# Side-chain swaps in an antibody Fv against Arp2/3 complex subunit 5

The target is actin-related protein 2/3 complex subunit 5 from Anaeramoeba flamelloides.

Target sequence: MSLSQFLENPPYESEPQEKQRIYEQVINSLSDTADNKMKDTCNNLDTDQQDALMRYIYKGLENCDSSLKLLKWHGVLSEVAGLGCIMRVMSEKRKRVL

Starting Fv, numbered sequentially along each chain: VH: QVQLQESGPGLVKPSETLSLTCTVSGFIPIMYLLHWVRQAPGKGLEWLGVIGFLNYTEYNTPFTSRLTISVDTSKNQFSLKLSSVTAADTAVYYCARDQDAVMSHWGQGTLVTVSS VL: EIVLTQSPDFQSVTPKEKVTITCRASQSVDKNLHWYQQKPDQSPKLLIKHADELESGIPSRFSGSGSGTDFTLTINSLEAEDAATYYCQQDDEFPLTFGQGTKLEIK

Structure prediction before any mutation:
Amino acid sequence: MSLSQFLENPPYESEPQEKQRIYEQVINSLSDTADNKMKDTCNNLDTDQQDALMRYIYKGLENCDSSLKLLKWHGVLSEVAGLGCIMRVMSEKRKRVL
Amino acid sequence: QVQLQESGPGLVKPSETLSLTCTVSGFIPIMYLLHWVRQAPGKGLEWLGVIGFLNYTEYNTPFTSRLTISVDTSKNQFSLKLSSVTAADTAVYYCARDQDAVMSHWGQGTLVTVSS
Amino acid sequence: EIVLTQSPDFQSVTPKEKVTITCRASQSVDKNLHWYQQKPDQSPKLLIKHADELESGIPSRFSGSGSGTDFTLTINSLEAEDAATYYCQQDDEFPLTFGQGTKLEIK
Repeated sequence: MSLSQFLENPPYESEPQEKQRIYEQVINSLSDTADNKMKDTCNNLDTDQQDALMRYIYKGLENCDSSLKLLKWHGVLSEVAGLGCIMRVMSEKRKRVL
Repeated sequence: QVQLQESGPGLVKPSETLSLTCTVSGFIPIMYLLHWVRQAPGKGLEWLGVIGFLNYTEYNTPFTSRLTISVDTSKNQFSLKLSSVTAADTAVYYCARDQDAVMSHWGQGTLVTVSS
Repeated sequence: EIVLTQSPDFQSVTPKEKVTITCRASQSVDKNLHWYQQKPDQSPKLLIKHADELESGIPSRFSGSGSGTDFTLTINSLEAEDAATYYCQQDDEFPLTFGQGTKLEIK
């Protein structure tokens, strides 16, 4: 299952065990993506997918998973998606991926 | 227009704390990583550390006990504090911002000399 | 810590000639290797990102290649303004590291 497919229907209403399973798969996919492909990947996502990706990045950084890689993703996604993405993710606390 | 400018004292006494500020404009700091890099006279570039989202920091191994990087988003300023300095800390200090996951925008640098 | 070793340390070259600088990493960094130019009393300037992507505004005579551990910066027809020190830098893992530098001078 591709990164974009995981981001299409984020598990906001799922049970904790299912959230954890999908989270691990998303983090692995982010870790496996070459740095020079990050920008194109972000540009191919719609707004809802970009917001979901940012939520996974923030959770991954909180958990200290793949920190350098996720910091790179954060910078690239922030530039592509803009401040609005960050603000929605920080304010919409009921949409939790983990 | 993206701009970064380092400032601070040019001279610091041994054993004291070196403090520098990077003032930024033309971008929203929370969206980017800020790095500190230094270069001793006649020597190569040395990465010191980075600060990013939620004040996440990572420091180069030799500096973990002496280095603090911080940000004041209300002032568009990033700070470096390096404690217990010696002559080996004499260098030009640069701040740099990432783009496309690469340090692409650099300040002009500021020379700090550690001397009695 | 990933050590980057550049070769040569210094080279004096004639204008219009092709120049090749190498960078060898102590472990694979995939394509997470970047090249900077630094002229005297100036900040580093990004030339090549992700091993082989030319940065916007950099002349096409500069190119990069490689993946894994062995990387090359090429200047196809050297110009006088290219006299500078060149650094490779990796960001595959913390700490970020630079090569020791390669100084080019014009004859």

All structures and outcomes here are computed predictions, plausible but untested by experiment.

## Heavy-chain Tyr56 to Ile and Ala101 to His

Heavy-chain Tyr56, in CDR-H2, hydrogen-bonds to the target's Ser67 and rests against it and Leu71, while heavy-chain Ala101, in CDR-H3, meets the target's Lys72. What happens if we swap Tyr56 to Ile and Ala101 to His together?

The variant is predicted to bind worse, so the starting design remains the parent. No reliable bound arrangement emerges. A lost hydrogen bond or crowding by histidine could be responsible, but the effects cannot be separated.

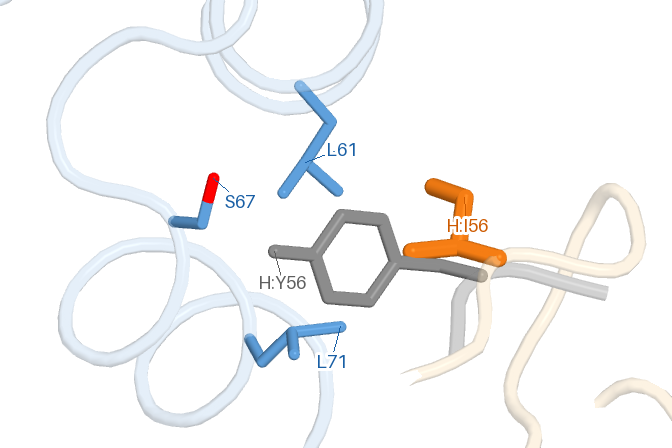
Heavy-chain Tyr56 to Ile, with the old side chain gray, the new one orange and target residues Leu61, Ser67 and Leu71 blue. Here and below, any dashes link polar atoms that lie close in one sampled model; some don't hold up in repeat predictions, and the text doesn't count them.

## Light-chain Asn32 to Trp

In CDR-L1, light-chain Asn32 only grazes the target's Asp35 and Lys72. How does a much larger tryptophan fare here?

It is predicted to bind far worse, and the parent stays. The Fv's placement becomes uncertain, perhaps because a bulky indole fits poorly beside these charged residues.

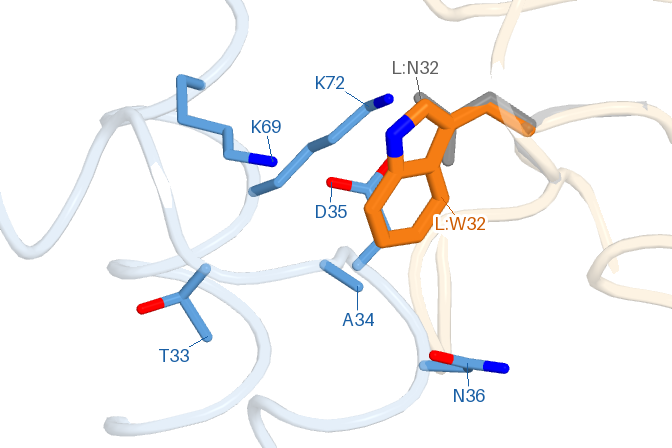
Light-chain Asn32 to Trp, overlaid on the parent's pose near target Asp35, Asn36 and Lys72.

## Heavy-chain Gln99 to Asn

Heavy-chain Gln99, in CDR-H3, hydrogen-bonds to the target's Glu79. What if asparagine offers the same amide on a side chain one carbon shorter?

Predicted binding is worse, and the swap is dropped. There is no dependable structure to inspect, though the amide may now be badly oriented for that bond.

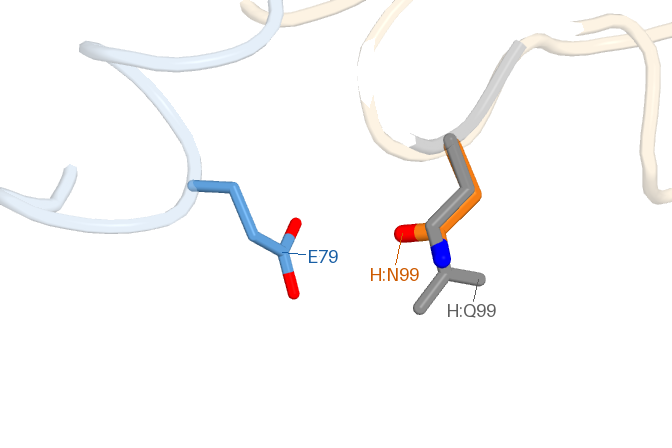
Heavy-chain Gln99 to Asn beside target Glu79.

## Heavy-chain Tyr56 to Asp

Return to heavy-chain Tyr56, lying against the target's Ser67 and Leu71. Does a small, negative aspartate suit this spot?

This design is predicted to bind worse than the parent and is set aside. Its contacts are unresolved, but a short carboxylate would plausibly cover little of the leucine and be costly to shield from water.

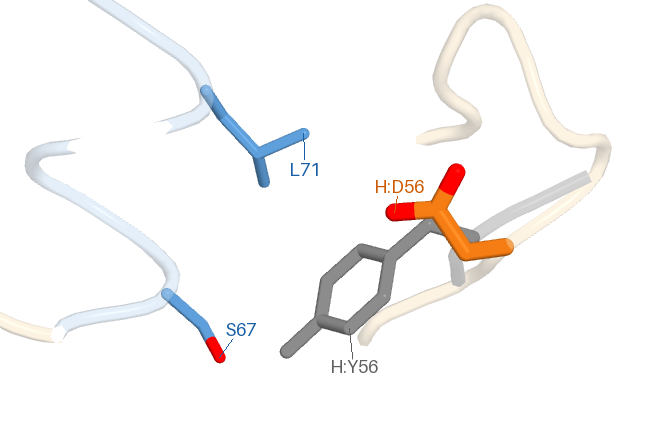
Heavy-chain Tyr56 to Asp with target Ser67 and Leu71.

## Heavy-chain Tyr32 to Arg and Gln99 to Asn

The target's Glu79 is brushed by heavy-chain Tyr32 of CDR-H1 and hydrogen-bonded by heavy-chain Gln99. What comes of pairing Tyr32 to Arg with Gln99 to Asn?

The pair is predicted to bind worse, so neither is kept. Arginine could in principle attract the glutamate, but no trustworthy complex shows this. Since Gln99 to Asn is unfavorable alone, we learn little about the arginine.

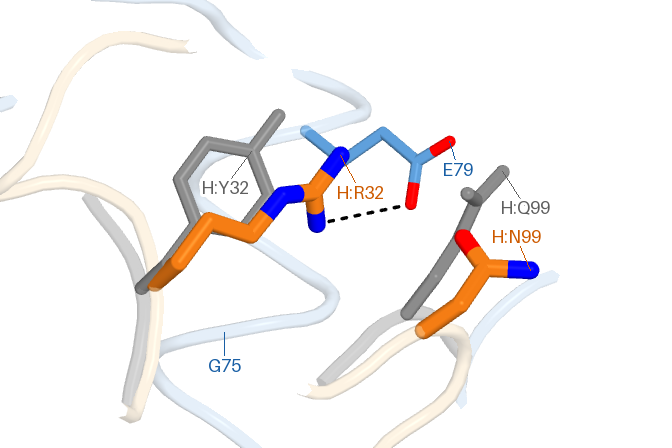
Heavy-chain Tyr32 to Arg and Gln99 to Asn near target Gly75 and Glu79.

## Light-chain Phe94 to Tyr

Light-chain Phe94, in CDR-L3, sits against the target's Leu68 and Leu71. How much does the added hydroxyl of tyrosine matter?

A great deal: the variant is predicted to bind far worse and is discarded. Its binding geometry is unclear, but burying a hydroxyl among leucines, without a hydrogen-bond partner, is a likely penalty.

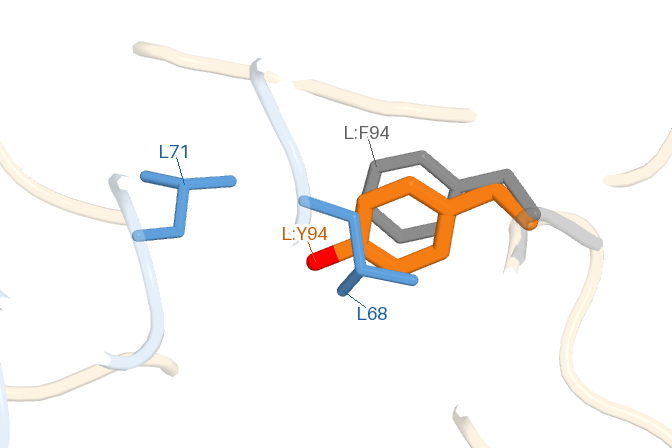
Light-chain Phe94 to Tyr, overlaid on the parent's pose with target Leu68 and Leu71.

## Heavy-chain Tyr32 to Phe and light-chain Asp91 to Ile

Light-chain Asp91, in CDR-L3, engages the target's Lys72 through packing, a salt bridge and a backbone hydrogen bond, yet lies near the like-charged target Asp35. Heavy-chain Tyr32 skims target Glu79. Where does the balance fall with Tyr32 to Phe and Asp91 to Ile?

Binding is predicted to be far worse, and the parent stands. The complex cannot be placed reliably. Isoleucine cannot form the salt bridge, which is a reasonable suspect, although the heavy-chain swap may contribute.

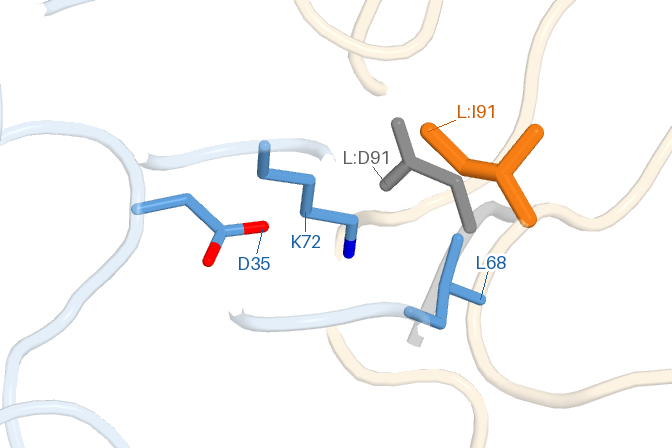
Light-chain Asp91 to Ile among target Asp35, Leu68 and Lys72.

## Heavy-chain Tyr56 to Lys

Heavy-chain Tyr56 still has its hydrogen bond to target Ser67 and its contact with target Leu71. What does a long, positive lysine do in its place?

The design is predicted to bind far better and becomes the parent. Lys56 hydrogen-bonds to the backbone of the target's Leu61 and lies along Leu61 and Leu71, while light-chain Phe94 loses contact with that Leu71. Lysine probably supplies a combination that isoleucine and aspartate lack: a flexible hydrocarbon stem for the leucines, tipped with a hydrogen-bond donor.

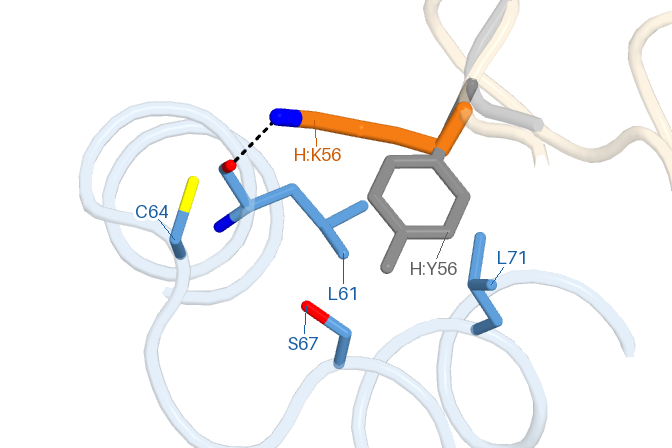
Heavy-chain Tyr56 to Lys with target Leu61, Cys64, Ser67 and Leu71.

## Light-chain Asp91 to Trp

In the new parent, light-chain Asp91 retains its salt bridge to target Lys72, close to target Asp35. Is the broad ring of tryptophan a good trade for that charge?

The swap is predicted to make binding far worse and is not kept. No convincing bound structure results. This time the position is tested alone, suggesting that it needs the charge, the small size, or both.

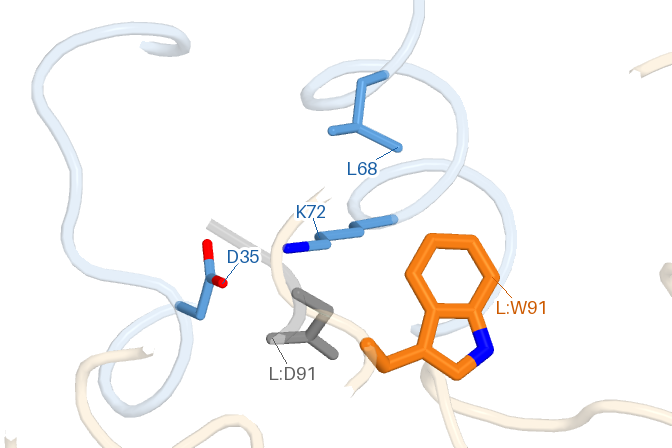
Light-chain Asp91 to Trp near target Asp35, Leu68 and Lys72.

## Light-chain His50 to Leu

Light-chain His50, in CDR-L2, leans on the target's Asn36. What changes when leucine takes over?

The variant is predicted to bind far worse, so histidine stays. Leucine still meets Asn36, while heavy-chain Tyr32 gains a hydrogen bond to target Glu79 and heavy-chain Asp100 gains packing against target Lys39. These contacts do not explain the loss, though a purely nonpolar side chain may suit this polar patch poorly.

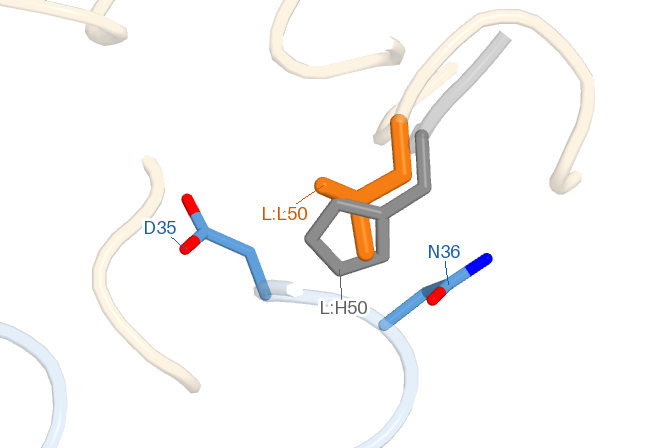
Light-chain His50 to Leu beside target Asp35 and Asn36.

## Heavy-chain Ala101 to Ser

Heavy-chain Ala101 nestles against the target's Lys72. Does serine, with its extra hydroxyl, help or hinder?

Serine is predicted to bind worse, leaving the parent unchanged. The contact with Lys72 persists, so the cause is not evident. Possibly the hydroxyl gives up water without finding a partner.

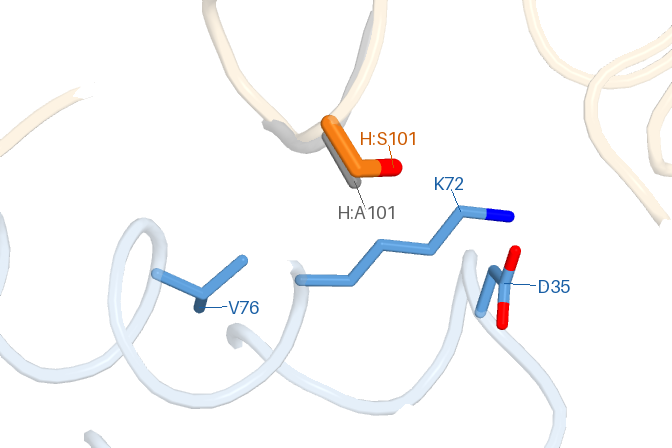
Heavy-chain Ala101 to Ser with target Asp35, Lys72 and Val76.

## Heavy-chain Gln99 to Ser

In the current parent, heavy-chain Gln99 makes only glancing contact with target Glu79. What should we expect from shrinking it to serine?

This variant is predicted to bind far better, and it takes over as the parent. Ser99 hydrogen-bonds to Glu79, and heavy-chain Arg97 gains a salt bridge to the same glutamate. Heavy-chain Asp100 trades its salt bridge with target Lys39 for packing, and its charge no longer sits close to Glu79. A compact hydroxyl seems to let the loop settle around the glutamate in a way neither amide does.

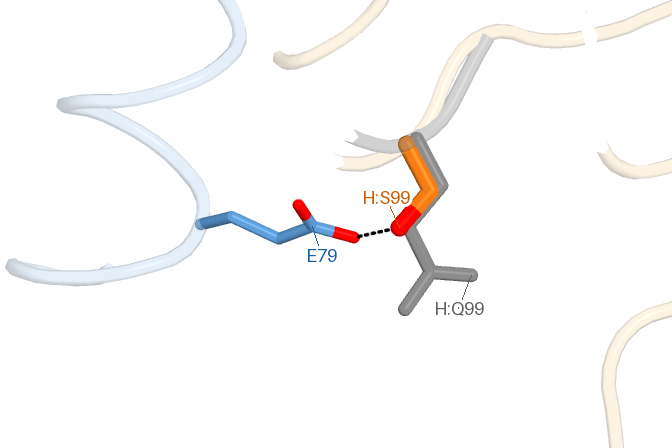
Heavy-chain Gln99 to Ser beside target Glu79.

## Heavy-chain Ile30 to Leu and light-chain Asp91 to Thr

Heavy-chain Ile30, in CDR-H1, lightly touches the target's His74, Leu83 and Ile86, and light-chain Asp91 pairs with target Lys72. How do Ile30 to Leu and Asp91 to Thr fare, given that both roughly preserve size?

Together they are predicted to bind far worse, and both are dropped. The bound arrangement is uncertain and the leucine's share unknown. Still, every variant lacking Asp91 has suffered heavily, which points to its charge.

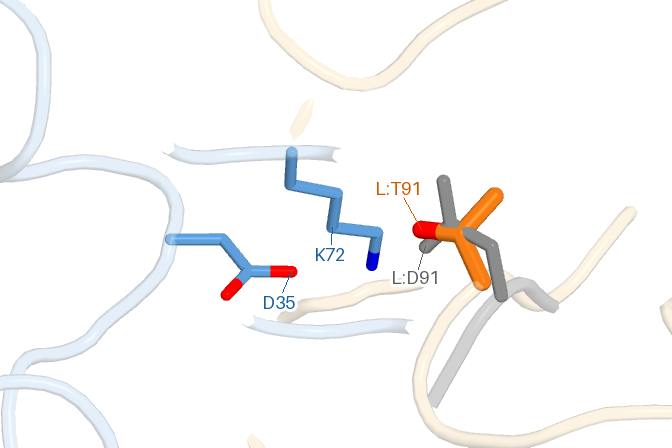
Light-chain Asp91 to Thr, overlaid on the parent's pose with target Asp35 and Lys72.

## Light-chain Glu53 to Ser

Light-chain Glu53, in CDR-L2, now just reaches the target's Asn36. What follows from trimming it to serine?

Predicted binding is about the same, and the parent is retained. Ser53 has no consistent target contact, while light-chain His50 picks up packing against target Asp35. The glutamate apparently contributes little here.

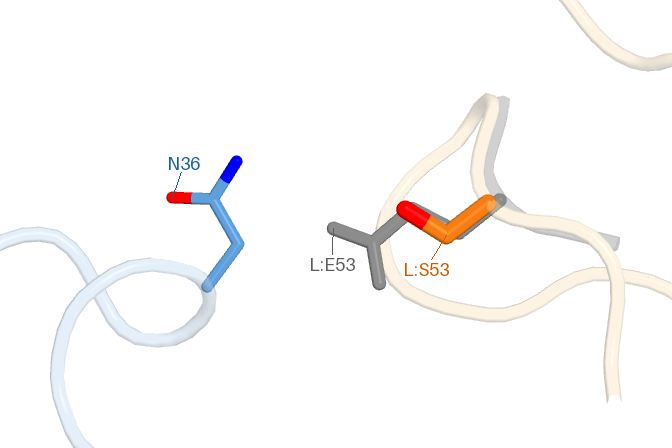
Light-chain Glu53 to Ser near target Asn36.

## Heavy-chain Tyr32 to Asp

In this parent, heavy-chain Tyr32 rests against target Glu79. How does the interface respond to aspartate there?

The design is predicted to bind far worse, so tyrosine remains. Asp32 puts a negative charge beside Glu79, and heavy-chain Asp100 loses its backbone hydrogen bond to that glutamate. Repulsion probably outweighs a new contact between heavy-chain Ala101 and target Asp35.

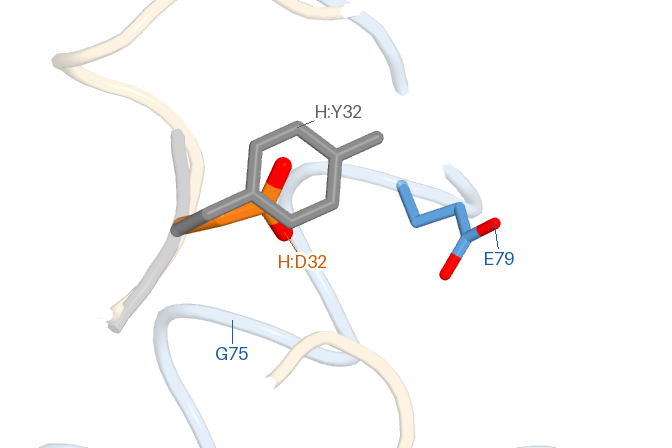
Heavy-chain Tyr32 to Asp with target Gly75 and Glu79.

## Light-chain Glu93 to Lys

Light-chain Glu93, in CDR-L3, brushes the target's Leu68. Does reversing its charge with lysine make a difference?

The variant is predicted to bind about as well as the parent and is not carried forward. Lysine touches Leu68 just as faintly, suggesting that charge matters little at this peripheral position.

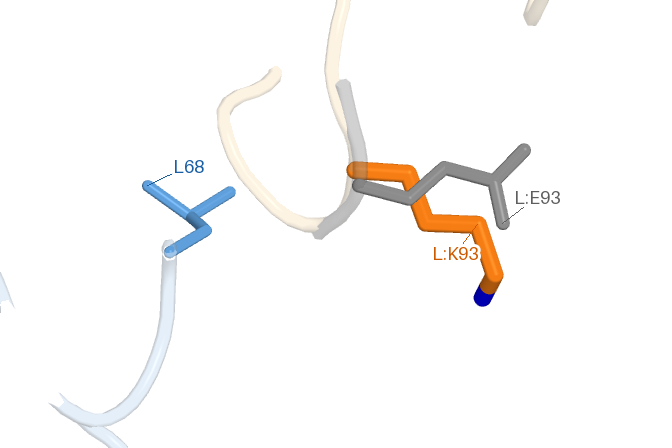
Light-chain Glu93 to Lys beside target Leu68.

## Heavy-chain Phe53 to Ala and light-chain Leu96 to Phe

Heavy-chain Phe53, in CDR-H2, presses against the target's Tyr58, Leu61, His74 and Ile86, whereas light-chain Leu96, in CDR-L3, has no lasting target contact. What if Phe53 to Ala removes one ring while Leu96 to Phe adds another?

The combination is predicted to bind better, and both swaps are kept. Ala53 retains only the contact with His74, Phe96 reaches target Leu68, and heavy-chain Leu33 gains contact with target Lys72. The benefit could come from new packing, relief of crowding, or both; neither swap is tested alone.

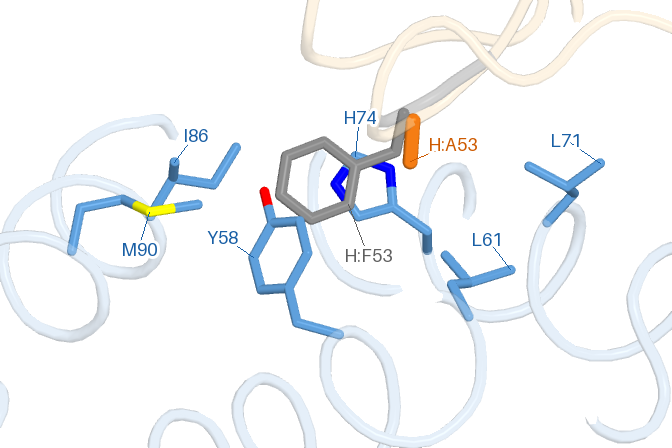
Heavy-chain Phe53 to Ala among target Tyr58, Leu61, His74 and Ile86.

## The resulting design

The best design of the series carries heavy-chain Phe53 to Ala, Tyr56 to Lys and Gln99 to Ser, plus light-chain Leu96 to Phe. It is predicted to bind far better than the start, with a confidently modelled interface.

Its sequence: VH: QVQLQESGPGLVKPSETLSLTCTVSGFIPIMYLLHWVRQAPGKGLEWLGVIGALNKTEYNTPFTSRLTISVDTSKNQFSLKLSSVTAADTAVYYCARDSDAVMSHWGQGTLVTVSS VL: EIVLTQSPDFQSVTPKEKVTITCRASQSVDKNLHWYQQKPDQSPKLLIKHADELESGIPSRFSGSGSGTDFTLTINSLEAEDAATYYCQQDDEFPFTFGQGTKLEIK

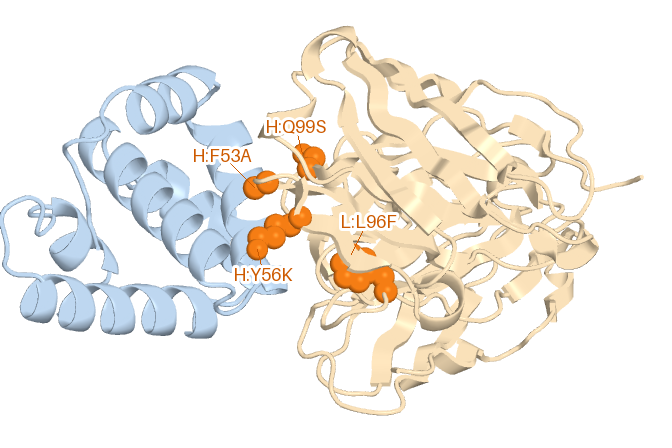
The whole final complex, with the target pale blue, the binder pale orange and side chains that differ from the start as orange spheres.

## What does this target want from a binder?

The predictions favor well-placed polar groups amid nonpolar packing. At heavy-chain position 56 they prefer lysine, which can cover the target's Leu61 and Leu71 while donating a hydrogen bond to its backbone. Around target Glu79 they favor a small donor, heavy-chain Ser99, supported by heavy-chain Arg97 and Tyr32. Target Lys72 appears best served by acidic light-chain Asp91 and small, nonpolar heavy-chain Ala101.

In the favored design, light-chain Phe94 and Phe96 cover target Leu68, although Phe96 is supported only together with heavy-chain Ala53. Heavy-chain Ile28 and Met31 cover target Leu83, but no step tests them.

The predictions disfavor aspartate at heavy-chain 32 or 56, asparagine at heavy-chain 99, and an added hydroxyl at heavy-chain 101 or light-chain 94. On the light chain they also argue against tryptophan at 32, leucine in place of His50 and giving up Asp91. Light-chain 53 and 93 tolerate the swaps tried, with no predicted gain.